User: How does a small binder grip a mostly helical surface where greasy side chains lie beside polar and charged ones? The target is an integrase from Photorhabdus, possibly just one domain of it.

Target: MKIYLGKYAITYSRNRYYLNIRQVWTHGPHKGKERLVNFAQYTTISELTNRILMLDVNRADIKTLQQLSDRVELIAKEFAGKLKGAM

Starting 93-residue minibinder: SLSIEEQAQRSIGDNGLARLLIIILSRSKDPKHRAIARELALPYLRGEPLTSAQVKRAVSVKVSAAAIRSAFESFPDSDEDIEREFEAILRAA

Backbone model:
Amino acid sequence: MKIYLGKYAITYSRNRYYLNIRQVWTHGPHKGKERLVNFAQYTTISELTNRILMLDVNRADIKTLQQLSDRVELIAKEFAGKLKGAM
Amino acid sequence: SLSIEEQAQRSIGDNGLARLLIIILSRSKDPKHRAIARELALPYLRGEPLTSAQVKRAVSVKVSAAAIRSAFESFPDSDEDIEREFEAILRAA
Repeated sequence: MKIYLGKYAITYSRNRYYLNIRQVWTHGPHKGKERLVNFAQYTTISELTNRILMLDVNRADIKTLQQLSDRVELIAKEFAGKLKGAM
Repeated sequence: SLSIEEQAQRSIGDNGLARLLIIILSRSKDPKHRAIARELALPYLRGEPLTSAQVKRAVSVKVSAAAIRSAFESFPDSDEDIEREFEAILRAA
């Protein structure tokens, strides 16, 4: 399983969810090719989705709890849609 | 039974919003905000979804943008840490 969310990618292996940064090689024989650099891993979907939420809302200009609620709904729909497409 | 995408959507949507609201409100200096956090934490720990009325009341609370960002900077990263903090919220009554 591999799911792309902007500059991040989620992979699943050996009962763990991996949260990765998408990078492109700038030098060497792989120049221009994408690589995934792992920076976090979780055993539950709850922990993974919590981290995804934190990364997204921390980047958004959220000023009120209503805006937070609206943003969470959008992320939930986006992630679910991408997960369905990857299956 | 729920598909994996439905499970993920609920985990981000209902449970994710609940965790955020509880953390932000529990860390407020306003005791009325902390009371709302306690009201949400109890059903959360029982695995119960937030009702529409609970969400509506919580999101209508006025908090600063700084309080929201502060919660993100120190948000618990594991299910165990979240549960521990929420249990502490209930004990602080």

Model: It has to cover the hydrocarbon while giving buried polar groups hydrogen-bond partners. All structures and binding effects here are computed, and none are measured. Substitutions are always in the binder, and the residues they touch belong to the target.

User: Ser11, in the binder's first helix, hydrogen-bonds to Thr49. What's the binding verdict on S11N?

Model: Indifferent: no real change is predicted. Asn keeps Thr49 and adds bonds to Ser46, but contacts lost elsewhere may offset that. The start remains the running best.

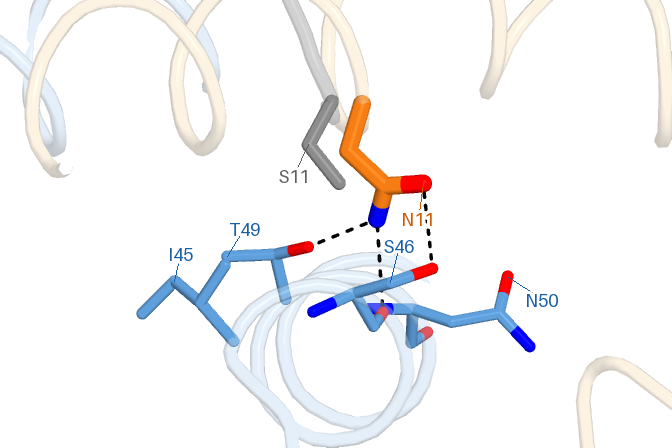
S11N near Ser46 and Thr49, with the old side chain gray, the new one orange and target residues blue. Throughout, dashed lines are the polar contacts of just the one model drawn; a bond that most other predictions lack is treated as absent in the text.

User: Arg19 bonds to Asn50, Leu21 touches Leu65, Asp79 bonds to Thr44, Ser46 and Glu47, and Ile82 grazes Asn50. Is R19Q+L21F+D79N+I82E a stronger binder?

Model: No, it's predicted to be far weaker, with no reliable bound structure. Disturbed hydrogen bonds may contribute, but no substitution can be singled out.

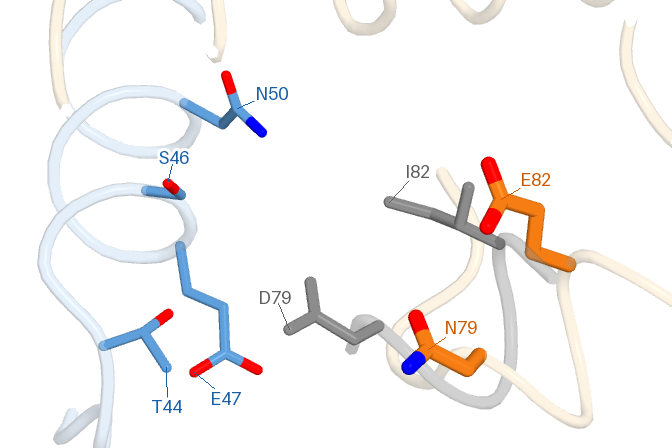
D79N and I82E with Thr44, Ser46, Glu47 and Asn50.

User: Val59, in helix 3, rests against Leu65 and Gln66. If I introduce V59I, does binding go down?

Model: No, it's predicted to hold steady. Ile keeps Leu65 and trades Gln66 for Ser69, apparently an even exchange. Val stays.

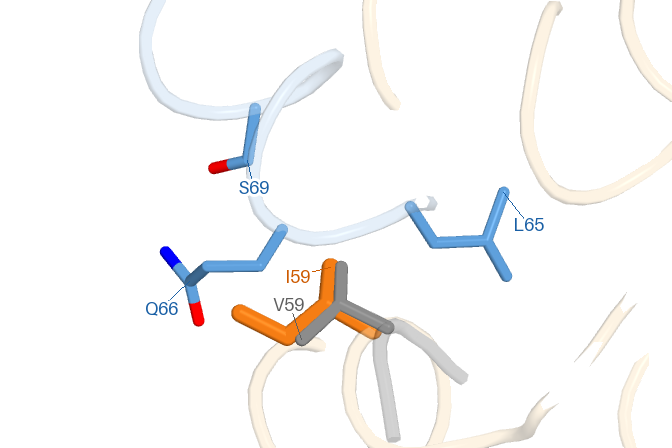
V59I beside Leu65, Gln66 and Ser69.

User: Ile12 touches Thr49, Ile75, Ala76 and Phe79, and Leu20 touches Leu53, Met54 and Leu68. Arg19 bonds to Asn50, and Arg69 to Asn58's backbone. What's the verdict on I12M+R19E+L20F+R69Q?

Model: Unfavorable: much weaker predicted binding, and no trustworthy placement. Packing and polar contacts change together, so the cause is unresolved.

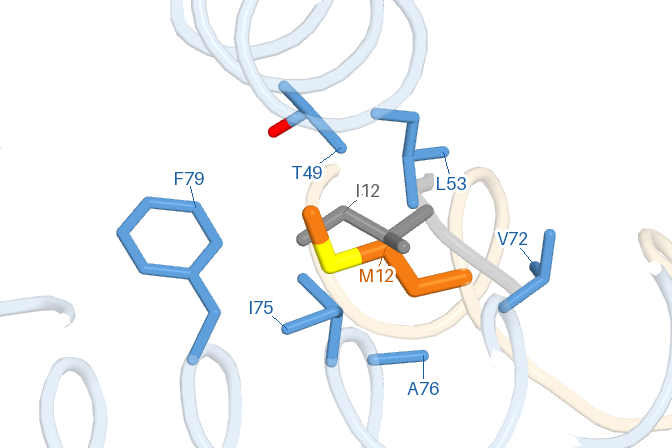
I12M among Thr49, Ile75, Ala76 and Phe79.

User: Ser64, in a binder loop, only brushes Lys63. Is the S64V mutant stronger?

Model: No, it's predicted to be far weaker and finds no convincing pose. So faint a contact doesn't explain that. Perhaps branched Val distorts the loop.

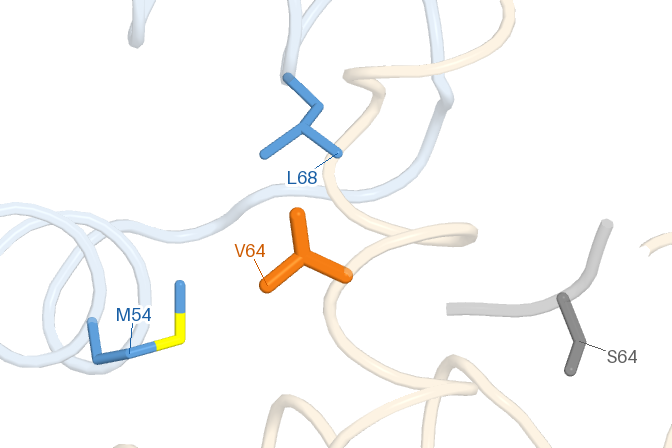
S64V laid onto the earlier design's pose, with Met54 and Leu68.

User: Back to Ile12, against Thr49, Ile75, Ala76 and Phe79. With I12M alone, does binding go down?

Model: No, predicted binding goes up. Met keeps those neighbors and also reaches Ile52 and Leu53, probably because its longer, flexible chain fits deeper into the hydrophobic patch. This becomes the running best.

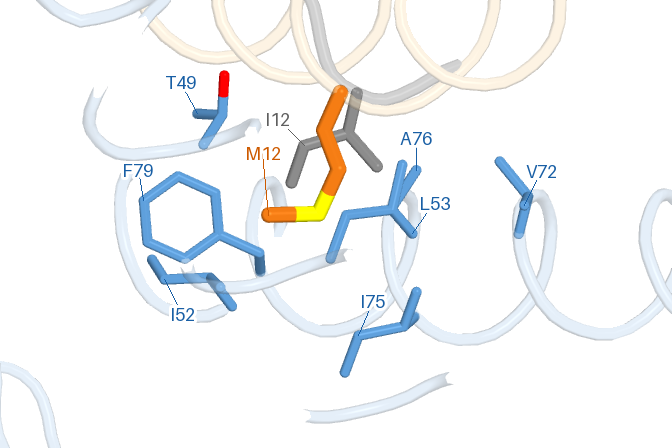
I12M with Thr49, Ile52, Leu53, Ile75, Ala76 and Phe79.

User: Ser11 bonds to Thr49, Asp14 has no stable partner, Ala58 grazes Leu65, and Phe72 lies against Val57, Asn58 and Leu68. What's the verdict on S11N+D14G+A58G+F72Q?

Model: Favorable: stronger binding is predicted, and all four carry forward. Asn11 bonds to Thr49 and Ser46's backbone, Gln72 to Val57's backbone, and the glycines add no contacts. The amides may suit these polar groups, but the credit belongs to the set, especially as S11N alone was neutral earlier.

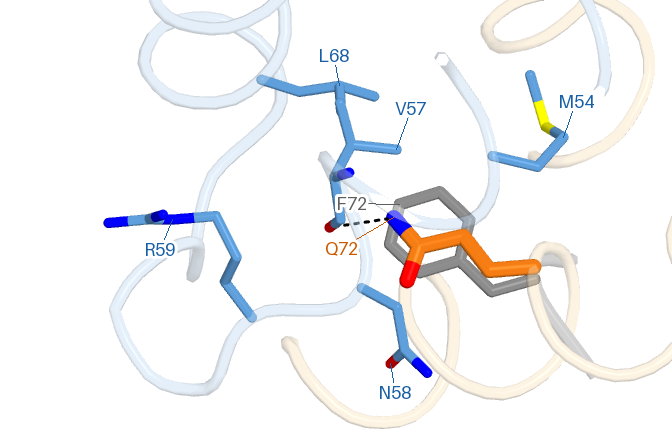
F72Q near Met54, Val57, Asn58 and Leu68.

User: Gln9, in helix 1, lies against Ala76 and Ala80. Is Q9M stronger?

Model: No, it's modelled as weaker, although Met keeps both and adds Lys77. The contacts don't explain the loss, but a polar side chain may suit this spot better.

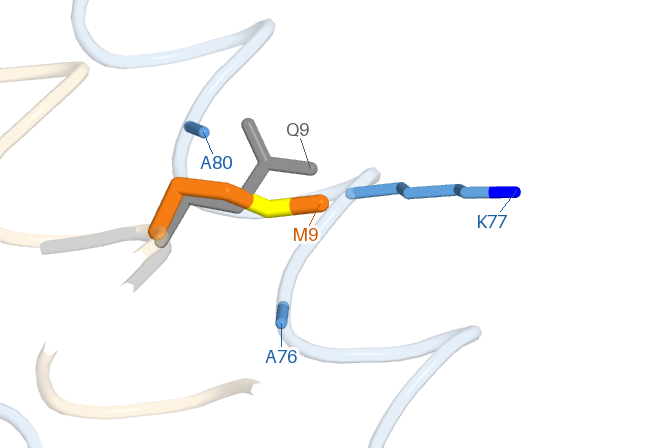
Q9M beside Ala76, Lys77 and Ala80.

User: Met12 fills the patch around Phe79, Leu20 touches Leu53, Met54 and Leu68, Val59 meets Leu65 and Gln66, and Ser78 has no lasting contact. Does binding go down with M12Y+L20S+V59L+S78L?

Model: Yes, predicted binding drops sharply, leaving no dependable complex. Tyr might crowd the patch and Ser would remove hydrophobic cover, but neither is isolated.

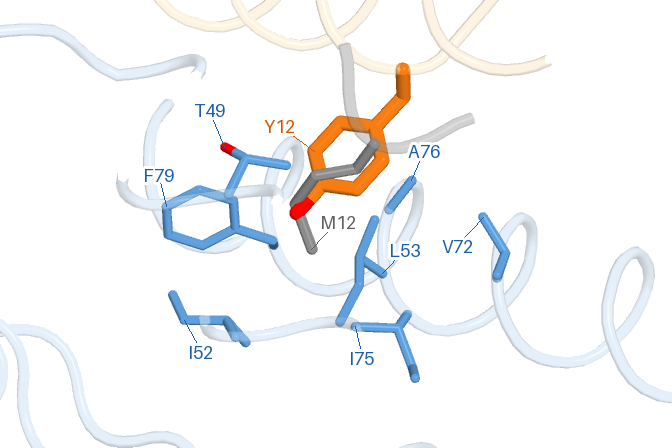
M12Y among Ile52, Leu53, Ile75 and Phe79.

User: Ser74 sits in a binder loop without a regular target partner. What's the verdict on S74G?

Model: Favorable: the prediction is stronger binding, making this the running best. Gly has no steady contact either, but the binder's Asp77 gains a bond to Tyr42, and its Gln72 trades the Val57 bond for contact with Met54. Glycine's backbone freedom may let the loop settle better.

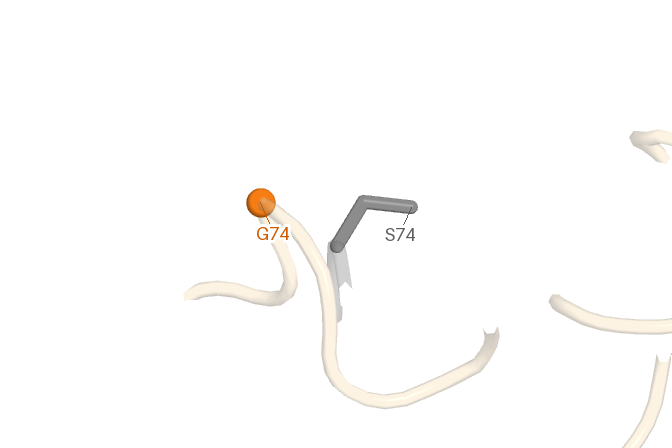
S74G, with no target residue close enough to draw.

User: The binder's Ile68, in helix 4, touches the target's Ile62, Lys63, Thr64, Leu65 and Leu68. Is I68L stronger?

Model: No, it's predicted to be weaker. Leu loses the target's Ile62 and Leu68. These side chains are isomers, so the position of the branch probably matters.

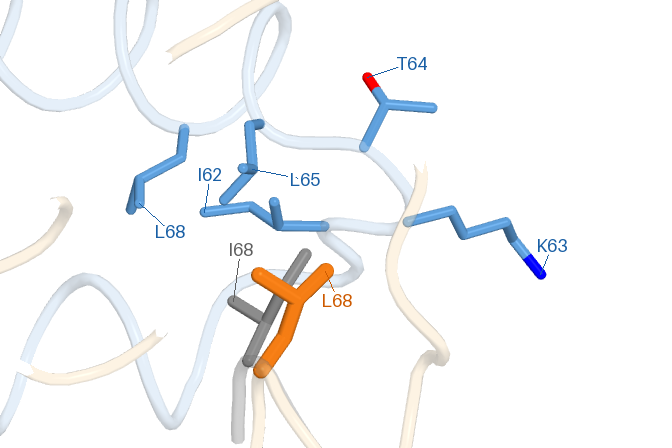
I68L with the target's Ile62, Lys63, Thr64, Leu65 and Leu68.

User: Arg19 hydrogen-bonds to Asn50. With R19Q alone, does binding go down?

Model: Yes, it drops steeply in the prediction. Gln hardly reaches Asn50, and the binder's Asp77 loses Tyr42. Arginine's length and guanidinium group likely support this polar network.

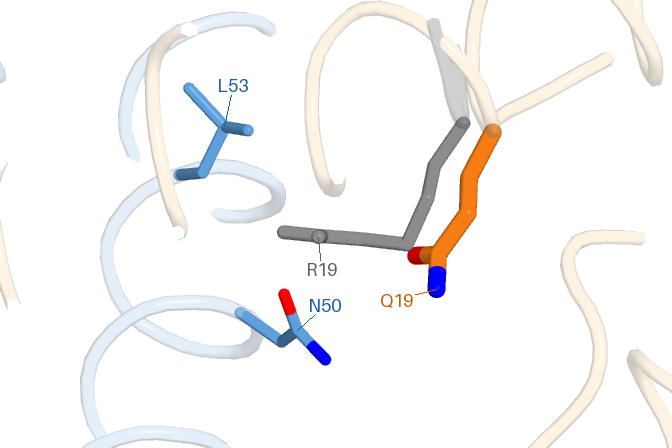
R19Q near Asn50 and Leu53.

User: Ile4, early in helix 1, nestles against Ile45, Leu83 and Met87. What's the verdict on I4F?

Model: Unfavorable: far weaker computed binding. Phe gains Met1 and Tyr17 but loses Met87, and the binder's Asn11 loses its bond to Asn50. The bulky ring may shift the helix.

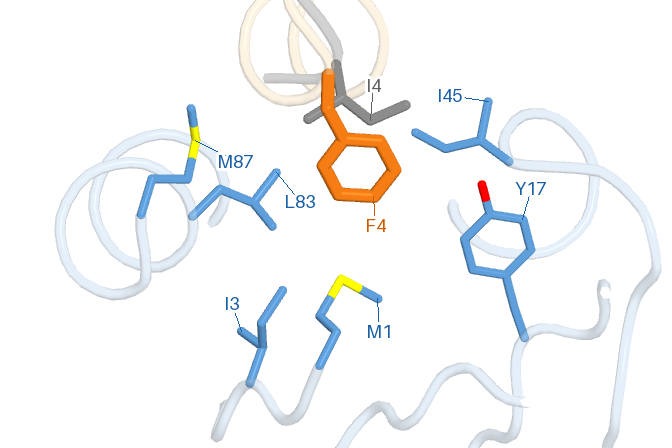
I4F among Met1, Tyr17, Ile45, Leu83 and Met87.

User: Ile24, further along that helix, touches Leu65. Is I24Y stronger?

Model: No, it's expected to bind about as well. Tyr adds Leu68, but the binder's Leu20 loses Met54 and its Val59 loses Leu65, which may cancel the gain. Ile stays.

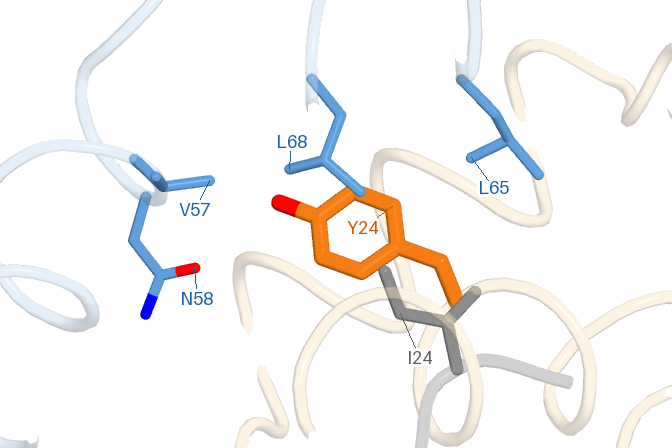
I24Y beside Leu65 and Leu68.

User: Met12 occupies its hydrophobic patch, Leu17 touches Ser69, Val59 meets Leu65 and Gln66, and Ala66 has no settled contact. Does binding go down with M12I+L17K+V59K+A66S?

Model: Yes, predicted binding falls a long way, with no credible pose. This undoes the earlier gain at position 12, and the lysines put charge where hydrocarbon sat. Either could contribute.

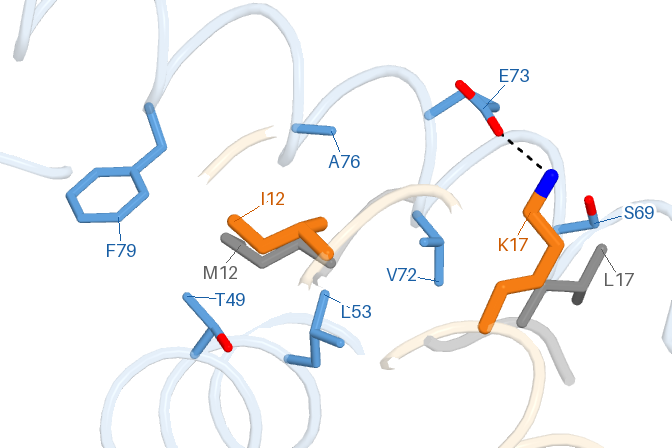
M12I and L17K with Thr49, Ser69, Val72, Ala76 and Phe79.

User: Glu5 touches Ala80, Leu83 and Lys84, Met12 sits in its patch, Ala65 meets Lys63, and Ile82 skims Asn50. What's the verdict on E5Q+M12F+A65I+I82R?

Model: Unfavorable: much weaker predicted binding. Gln5 loses Ala80, Phe12 adds Leu53, Ile65 keeps Lys63 and Arg82 leans on Asn50. The binder's Asn11 loses its bonds to Ser46 and Thr49, perhaps because the ring displaces it, though the combination leaves that uncertain.

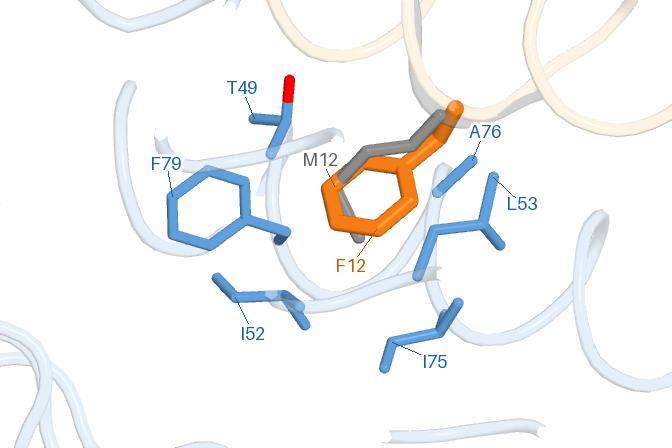
M12F among Thr49, Ile52, Leu53, Ile75 and Phe79.

User: Glu5 lies against Ala80, Leu83 and Lys84, Arg19 bonds to Asn50, Asp77 bonds to Tyr42 and Asn50 and touches Arg51, and Ile82 grazes Asn50. Is E5M+R19L+D77N+I82V stronger?

Model: No, it's predicted to be far weaker. Met5 shifts to Leu83 and Met87, Leu19 touches Asn50 without bonding, Asn77 only brushes Tyr42 and Glu47, and Val82 loses touch. The missing hydrogen bonds are a plausible cause, consistent with R19Q.

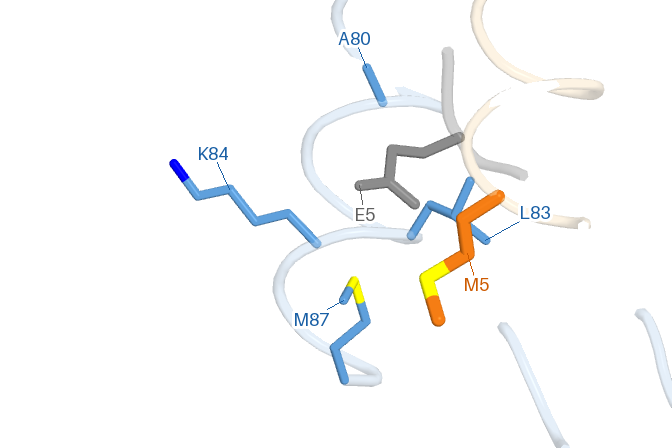
E5M near Ala80, Leu83, Lys84 and Met87.

User: Which design comes out best overall?

Model: The one carrying S11N+I12M+D14G+A58G+F72Q+S74G, predicted to bind far better than the start, with a confidently modelled interface.

Final sequence: SLSIEEQAQRNMGGNGLARLLIIILSRSKDPKHRAIARELALPYLRGEPLTSAQVKRGVSVKVSAAAIRSAQEGFPDSDEDIEREFEAILRAA

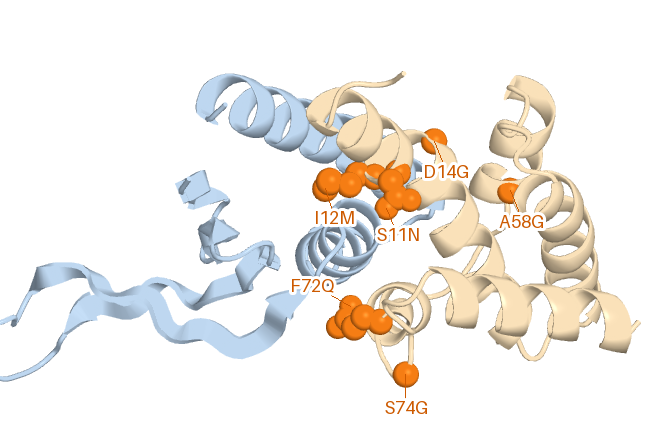
The final complex, with the target pale blue, the binder pale orange and side chains that differ from the start as orange spheres.

User: What does this target want from a binder?

Model: The predictions favor well-fitted, nonaromatic hydrophobic side chains at binder positions 4, 12 and 68: Ile against Ile45, Leu83 and Met87, Met in the patch around Phe79, and Ile against the stretch from Ile62 to Leu65. The binder's Leu20 covers Leu53 and Met54, though it is never varied alone.

Around the target's Asn50, they favor hydrogen-bonding partners, most clearly Arg19, joined by the binder's Asn11, Asp77 and Asp79. They also prefer Gln at 9, Ser at 64 and Gly at 74, while positions 24 and 59 tolerate the larger residues tried there singly.

They argue against shortening Arg19, or placing Phe at 4, Met at 9, Val at 64 or Leu at 68. Extra contacts alone don't reliably improve predicted binding.